# Side-chain substitutions in a minibinder for HypA

The target is hydrogenase maturation factor HypA from unclassified Candidatus Omnitrophota.

Target sequence: MHDIMFAGRIVDLLKDKIGKGAEQKHIVVNIALGPFTHVTAESLRSAFRILIEKESLENVVLNIQTNDVVIKCKKCGASEKIIKPVAVCPECGWGDFEIENAEEFVIQSIEIKEA

Starting binder sequence: SKEAELWAQYYLLYLIKKLSKQTGVSEDEIREMFRGKSQEEKIDVLVQIMKEKGLLGYFTPEEARKMLVEQAEQFAETELAREVNPDMRALAQQ

Modelled complex:
């Protein structure tokens, strides 16, 4: 469901930005997926492939980065990339955190290259 | 498990940020409402804010509560699977 929505946002941006001038070019869209989204890189690519075939778009490649959870300690301000969760800040022992990277989906850039 | 509960706690902190952005209620106000509460009670706080701000749509508060519990549990299960399978993490980073 959200994968179709995100894929549609990519197509909309491409139509807005690329116009006729992008013919015969290779286009790379750089995307970041946040850690809290249920959308995977695979599901996003699958939804996007369906849309670009329907829209007859140029060769477009998605470069998708999936971010790890990053927390910030509310007391000392240390930021930590989390692979294994922690109950307390490793730097100071404080137990309150905030999420630093809550964004679910970001189109970071579009790169246009000659074929 | 303990790790699953910690992952679910991070999901609730994410929901604070998301709900704060949607409603204008400050993150610190929501975090203060969490003080001394169980994870179930924290979810009840979030659902009550959603109700008061008109974000439930067609869902009842109990349906919304169940949805948030399921989302937090699914997030925790996904992150636990990533810990066990490093190759899944590498693919996700591409």
């Amino acid at each position: 469901m959200h994968d179709i929505m995100f894929a549609g946002r990519i197509v909309d941006l491409l139509k807005d930005k690329i116009g006729k001038g992008a013919e015969q070019k290779h286009i790379v869209v750089n995307i970041a997926l946040g850690p809290f989204t249920h959308v995977t890189a695979e599901s996003l690519r699958s939804a996007f492939r369906i849309l670009i075939e329907k829209e007859s778009l140029e060769n477009v490649v998605l470069n998708i980065q999936t971010n790890d959870v990053v927390i910030k300690c509310k007391k000392c301000g240390a930021s930590e990339k989390i692979i294994k969760p922690v109950a307390v800040c490793p730097e100071c022992g404080w137990g309150d955190f905030e999420i630093e990277n809550a964004e679910e989906f970001v189109i970071q850039s579009i790169e246009i290259k000659e074929a | 498990s303990k790790e699953a509960e910690l992952w679910a706690q991070y999901y609730l902190l994410y929901l604070i940020k998301k709900l704060s952005k949607q409603t204008g209620v400050s993150e610190d106000e929501i975090r203060e409402m969490f003080r001394g509460k169980s994870q179930e009670e924290k979810i009840d706080v979030l659902v009550q804010i959603m109700k008061e701000k008109g974000l439930l749509g067609y869902f009842t508060p109990e349906e919304a509560r169940k949805m948030l519990v399921e989302q937090a549990e699914q997030f925790a299960e996904t992150e636990l699977a990533r810990e066990v399978n490093p190759d899944m993490r590498a693919l996700a980073q591409q």

All structures and binding effects described here are computed predictions, not measurements.

## 1. p.Leu6Ala/p.Glu79Leu

Should the binder carry p.Leu6Ala/p.Glu79Leu, its affinity is predicted to fall below that of the starting design, our first baseline. Binder Leu6, in helix 1, rests against the target loop Pro85–Val86–Ala87, while Glu79, in helix 4, only grazes target Pro35. The variant cannot be placed reliably on HypA. Shortening the leucine probably removes useful hydrophobic contact, although either substitution could be responsible. Neither is kept.

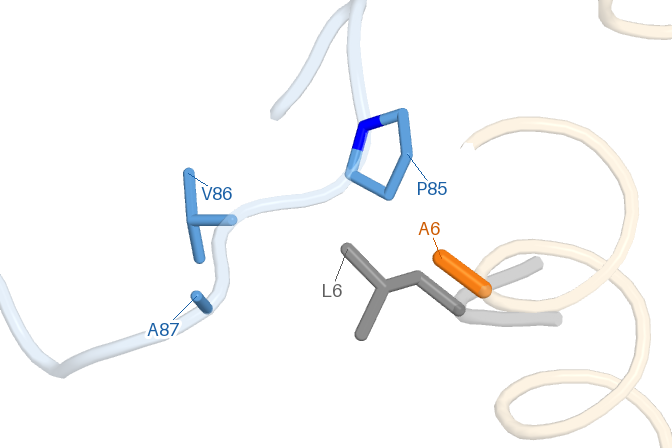
The p.Leu6Ala site, with the old side chain in gray, the new one in orange and target Pro85, Val86 and Ala87 in blue. The close-ups each come from a single predicted structure, whose polar contacts are dashed; the text goes by what most predictions agree on, which may be fewer bonds.

## 2. p.Glu77Ala/p.Glu83Met

Introducing p.Glu77Ala/p.Glu83Met is expected to raise binding. Both positions lie in binder helix 4, and position 77 has no lasting contact with HypA before or after. Glu83 only skims target Ile83, Lys84 and Pro85, whereas Met83 settles against Lys84 and Pro85. A flexible nonpolar side chain plausibly suits the proline ring and the lysine's hydrocarbon stem, though helix-favoring Ala77 may also help. This design becomes the baseline.

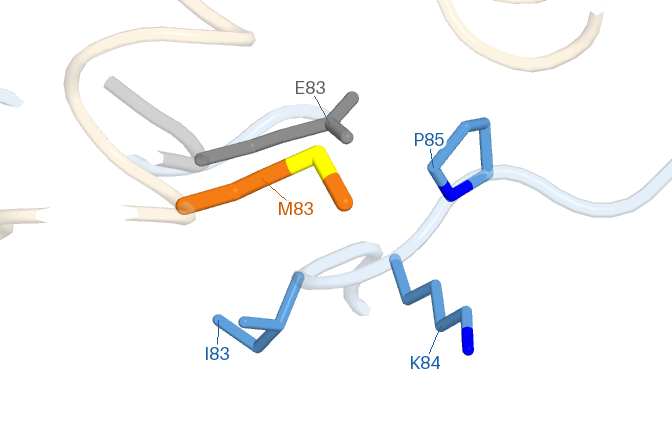
The p.Glu83Met substitution beside target Ile83, Lys84 and Pro85.

## 3. p.Leu6Tyr/p.Leu13Thr

The predicted effect of p.Leu6Tyr/p.Leu13Thr on binding is negative. In binder helix 1, Leu6 covers the target's Pro85 loop and Leu13 meets target Phe97 and Ile99. The variant adopts a different pose, in which neither new residue holds on to HypA. Tyrosine may be too bulky for the first site, and threonine too short and polar for the second, but their effects cannot be separated. The baseline stands.

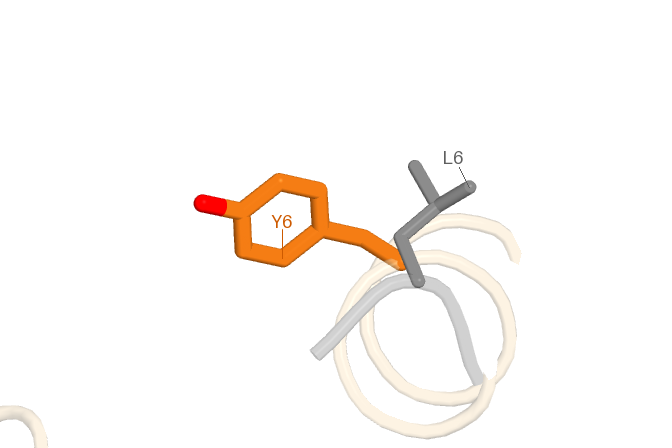
The p.Leu6Tyr site, with the old binder superimposed on the new pose and no target residue near enough to draw.

## 4. p.Glu3Asp

In the p.Glu3Asp variant, modelled binding is about as strong as in the baseline. Near the start of helix 1, binder Glu3 leans on target Pro85. The shorter aspartate preserves that contact and adds a salt bridge to target Lys84. Exposed ion pairs often yield little because water competes for both charges, which may apply here. Glu3 stays.

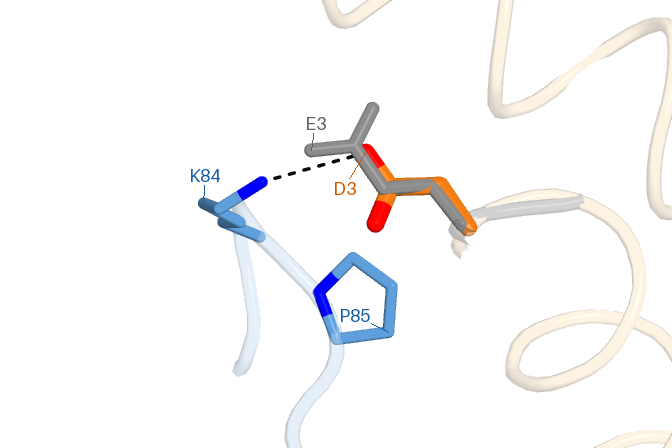
The p.Glu3Asp substitution with target Lys84 and Pro85.

## 5. p.Trp7Lys

The prediction for p.Trp7Lys is strongly affinity-reducing. Binder Trp7, in helix 1, spreads its ring across target Val69, Ile82, Ile83 and Pro85. With lysine there, no dependable binding arrangement emerges. The likely reason is that a narrow, charged side chain cannot cover this broad hydrophobic patch and is costly to bury against it. Trp7 is retained.

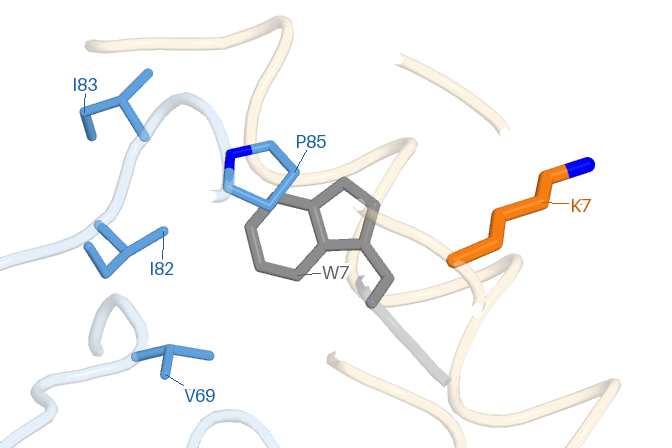
The p.Trp7Lys variant overlaid on the earlier pose, with target Val69, Ile82, Ile83 and Pro85.

## 6. p.Arg82Lys

Should the binder carry p.Arg82Lys, its affinity is expected to hold roughly steady. Arg82, in binder helix 4, forms a salt bridge with target Asp68. Lysine keeps the charge but has no persistent partner on HypA, suggesting that this bridge contributes little. The baseline is unchanged.

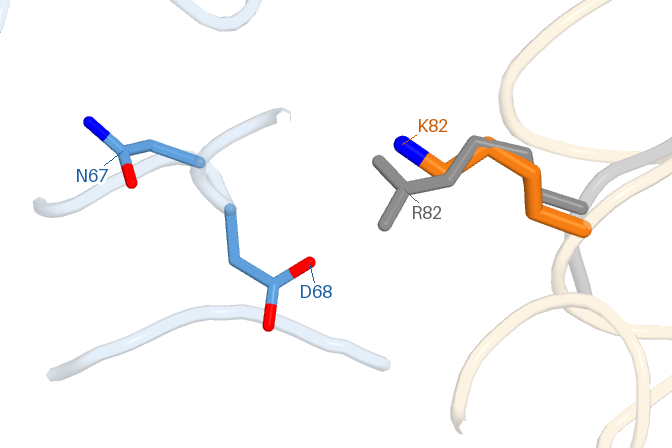
The p.Arg82Lys substitution near target Asn67 and Asp68.

## 7. p.Lys17Tyr

Introducing p.Lys17Tyr leaves predicted binding essentially intact. Binder Lys17, in helix 1, lies along target Ile99 and Ala102 and hydrogen-bonds to the Ile99 backbone. Tyrosine instead contacts target Ala102 and Glu103, and a backbone hydrogen bond appears between binder Gln94 and target Glu42. Gains and losses seem to balance, and the substitution is not adopted.

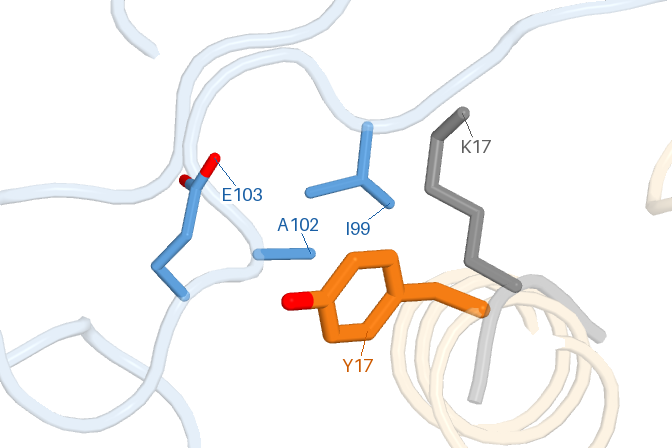
The p.Lys17Tyr substitution with target Ile99, Ala102 and Glu103.

## 8. p.Tyr10Ile/p.Gln93Glu

The computed effect of p.Tyr10Ile/p.Gln93Glu on binding is about neutral. Binder Tyr10, in helix 1, sits against target Ile71, Ile82 and Pro85 and hydrogen-bonds to the Val86 backbone. Isoleucine lacks the hydroxyl and contacts target Phe36 and Pro85. In binder helix 5, position 93 loses contact with target Thr66.

Nearby, binder Trp7 gains contact with target Lys84, while binder Leu6 releases target Val86. Rearranged nonpolar contacts may compensate for the missing hydrogen bond. Neither substitution is carried forward.

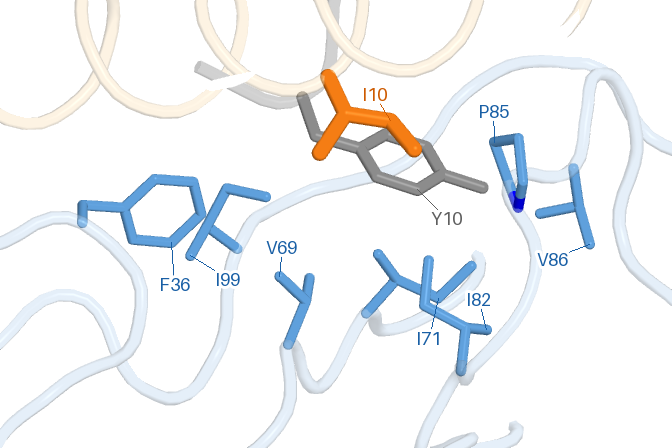
The p.Tyr10Ile substitution among target residues including Phe36, Ile71, Ile82, Pro85 and Val86.

## 9. p.Tyr10Trp

In the p.Tyr10Trp variant, binding is predicted to be far weaker than in the baseline. Where binder Tyr10 fits among target Ile71, Ile82 and Pro85, tryptophan gives no trustworthy model of the complex. Losing the hydrogen bond to target Val86 is unlikely to be the whole cause, since the isoleucine design also lacks it. More probably, the rigid double ring is too large for the space. Tyr10 stays.

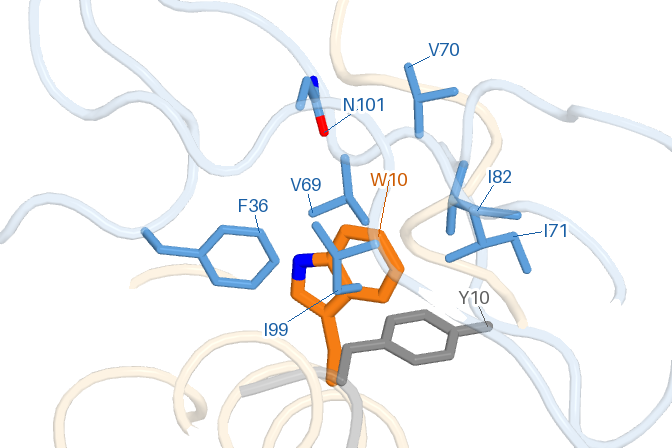
The p.Tyr10Trp variant overlaid on the earlier pose, with target residues including Phe36, Val69, Ile71, Ile82 and Ile99.

## 10. p.Lys18Thr

The p.Lys18Thr substitution is computed to be strongly affinity-reducing. Binder Lys18, in helix 1, only brushes target Glu104, and threonine makes no consistent contact. Elsewhere, binder Lys21 gains a salt bridge to target Glu103, and binder Gln94 loses its backbone hydrogen bond to target Arg45.

These changes do not explain so large a drop. Removing positive charge near an acidic loop may matter, as may placing a β-branched residue in a helix. Lys18 is retained.

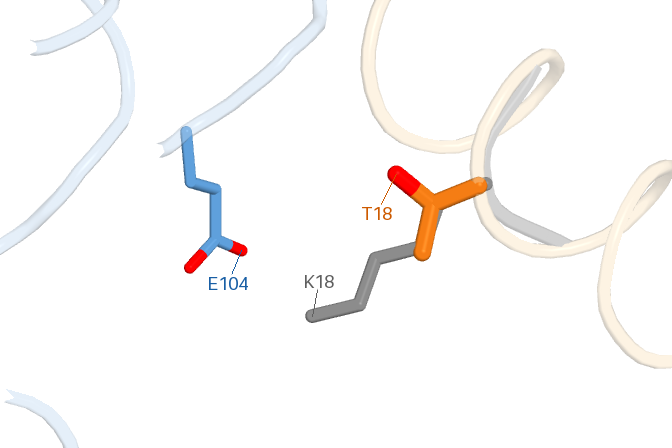
The p.Lys18Thr substitution near target Glu104.

## 11. p.Gln9Asn/p.Lys21Arg

Should the binder carry p.Gln9Asn/p.Lys21Arg, its affinity is predicted to rise. Neither helix 1 position engages HypA consistently in the baseline. Asn9 remains uninvolved, but Arg21 forms a salt bridge with target Glu103. Arginine's reach and broad guanidinium group offer a plausible explanation, although its contribution is not isolated. The hydrogen bond from binder Gln94 to target Arg45 disappears here too, so it seems dispensable. Both substitutions enter the baseline.

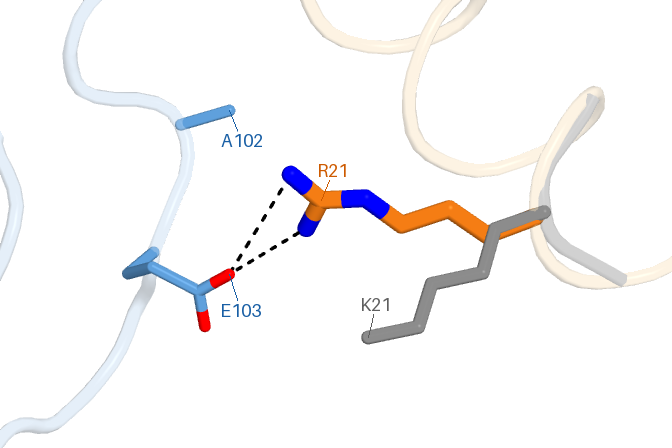
The p.Lys21Arg substitution with target Ala102 and Glu103.

## 12. p.Leu6Asp/p.Arg89Leu

Introducing p.Leu6Asp/p.Arg89Leu is expected to lower binding sharply. Aspartate puts a charge where binder Leu6 meets nonpolar target Pro85, Val86 and Ala87. In helix 5, leucine cannot reproduce the salt bridge from binder Arg89 to target Asp68. The variant finds no convincing position on HypA. Both changes could contribute, and both are discarded.

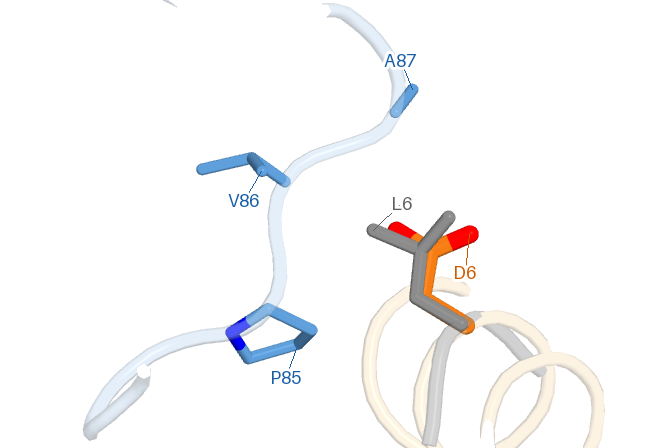
The p.Leu6Asp substitution with target Pro85, Val86 and Ala87.

## 13. p.Arg31Ala

The predicted effect of p.Arg31Ala on binding is roughly neutral. Binder Arg31, in helix 2, presses against target Lys74 despite their shared positive charge, whereas alanine scarcely reaches it. Relief of repulsion may offset the lost contact. Meanwhile, binder Gln94 regains its hydrogen bond to target Arg45, and binder Gln93 loses its own to target Thr66. Arg31 remains.

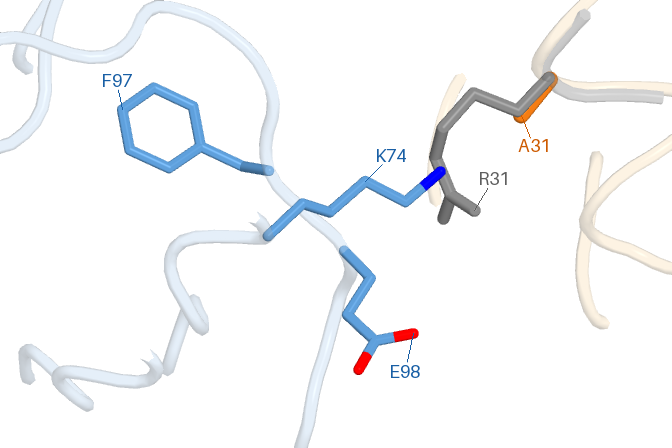
The p.Arg31Ala substitution near target Lys74, Phe97 and Glu98.

## 14. p.Glu3Asn/p.Tyr14Asn

In the p.Glu3Asn/p.Tyr14Asn variant, modelled binding is much weaker than in the baseline. Binder position 3 still contacts target Pro85. Further along helix 1, Tyr14 spans target Phe36, Ala102 and Glu104 and hydrogen-bonds to Glu104, but the small, polar asparagine reaches only Phe36.

Binder Lys17 also loses target Ala102, and binder Gln93 separates from target Thr66. Loss of the aromatic ring is the likelier cause, though the pairing leaves this unproven. The baseline stands.

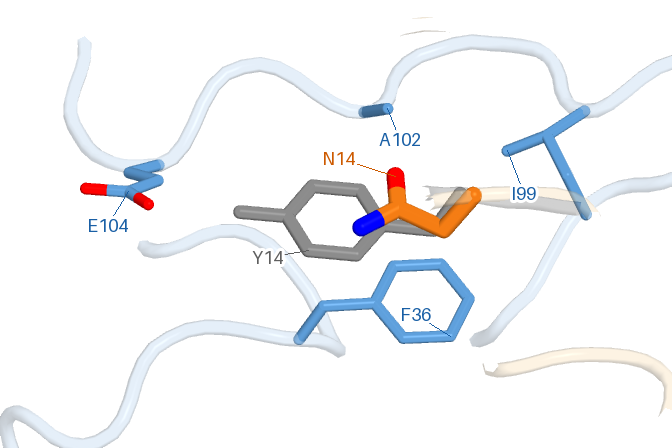
The p.Tyr14Asn substitution with target Phe36, Ile99, Ala102 and Glu104.

## 15. p.Tyr11Trp/p.Gln74His

The prediction for p.Tyr11Trp/p.Gln74His is affinity-reducing. Binder position 11, in helix 1, still meets target Phe36, and position 74, in helix 4, still grazes target His38. The losses occur elsewhere: target Glu104 gives up its packing with binder Tyr14 and the salt bridge that binder Lys18 makes in this baseline. Binder Gln93 also loses its hydrogen bond to target Thr66. The larger ring may nudge helix 1, but the histidine cannot be ruled out. Neither is kept.

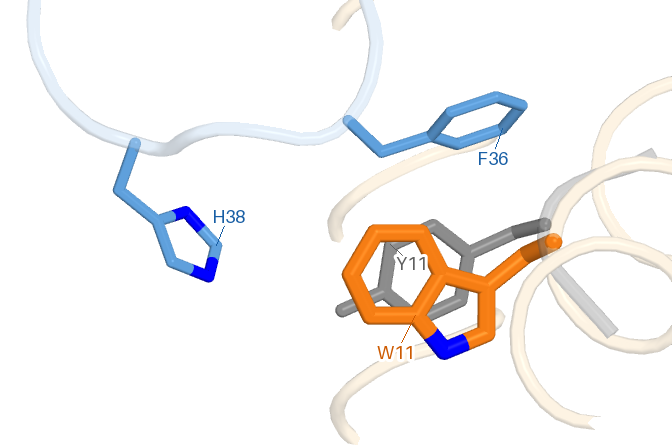
The p.Tyr11Trp substitution beside target Phe36 and His38.

## 16. p.Ala72Val

Should the binder carry p.Ala72Val, its affinity is expected to rise. Neither residue at this helix 4 position maintains contact with HypA, so the effect appears indirect. Binder Gln74 now rests on target His38, and target Val69 contacts binder Tyr10 instead of Trp7. Valine's extra bulk may adjust how the binder's helices sit together. This design becomes the baseline.

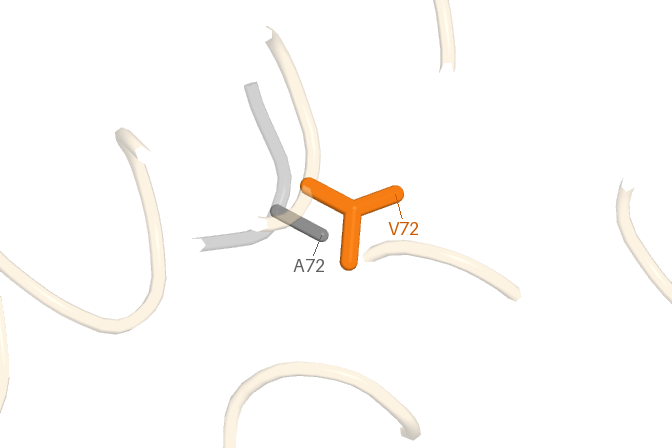
The p.Ala72Val site, with no target residue near enough to draw.

## 17. p.Glu27Lys/p.Ala92Asn

Introducing p.Glu27Lys/p.Ala92Asn lowers predicted binding. In binder helix 2, Lys27 replaces a like-charge encounter with target Glu98 by a salt bridge. In helix 5, Ala92 skims target Thr66, and asparagine adds only glancing contacts with target Ala41, Ile64 and Gln65.

Binder Trp7, Gln71 and Arg82 gain contacts with target Val69, His38 and Asp68, respectively, while binder Lys17 loses its packing against target Ile99. These mostly favorable-looking changes do not explain the decline. Both substitutions are dropped.

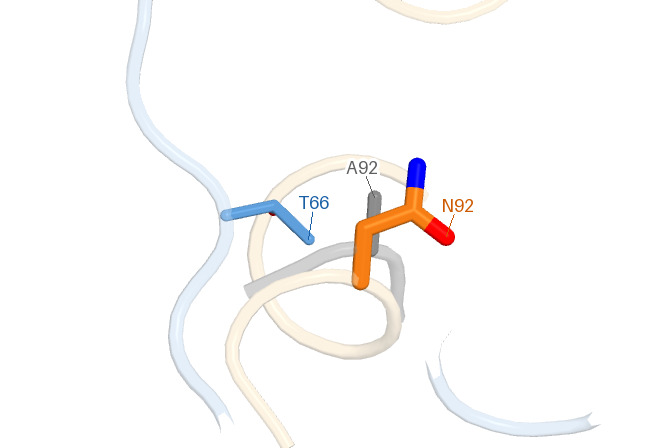
The p.Ala92Asn substitution near target Thr66.

## The resulting binder

Design 16 is the best overall, with predicted binding far better than at the start. It carries p.Gln9Asn/p.Lys21Arg/p.Ala72Val/p.Glu77Ala/p.Glu83Met.

Final binder sequence: SKEAELWANYYLLYLIKKLSRQTGVSEDEIREMFRGKSQEEKIDVLVQIMKEKGLLGYFTPEEARKMLVEQVEQFAATELARMVNPDMRALAQQ

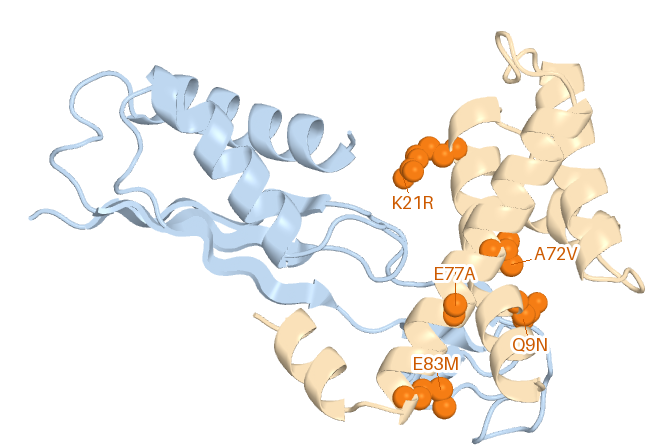
The final complex, with HypA in pale blue, the binder in pale orange and side chains that differ from the start as orange spheres.

## What HypA wants from a binder

The predictions favor a hydrophobic face on binder helix 1. Trp7 supplies a broad ring for the patch around target Ile82 and Pro85. Binder position 10 accepts tyrosine and apparently isoleucine. Leu6 on the target's Pro85 loop, Leu13 on target Phe97 and Ile99, and Tyr11 and Tyr14 on target Phe36 also look worth keeping, although their evidence comes from paired substitutions.

Around this core, the predictions favor binder Lys18 and Arg21 near target Glu104 and Glu103, nonpolar Met83 beside target Lys84 and Pro85, and valine at binder position 72. Arg21 shares its credit with Asn9, and Met83 with Ala77. Binder positions 3, 17, 31 and 82 each tolerate the single substitution tried.

The predictions argue against charges in the hydrophobic core, tryptophan at binder position 10 and perhaps 11, and threonine at 18. An added salt bridge is not enough to expect higher affinity, so it should be judged together with the rest of the interface.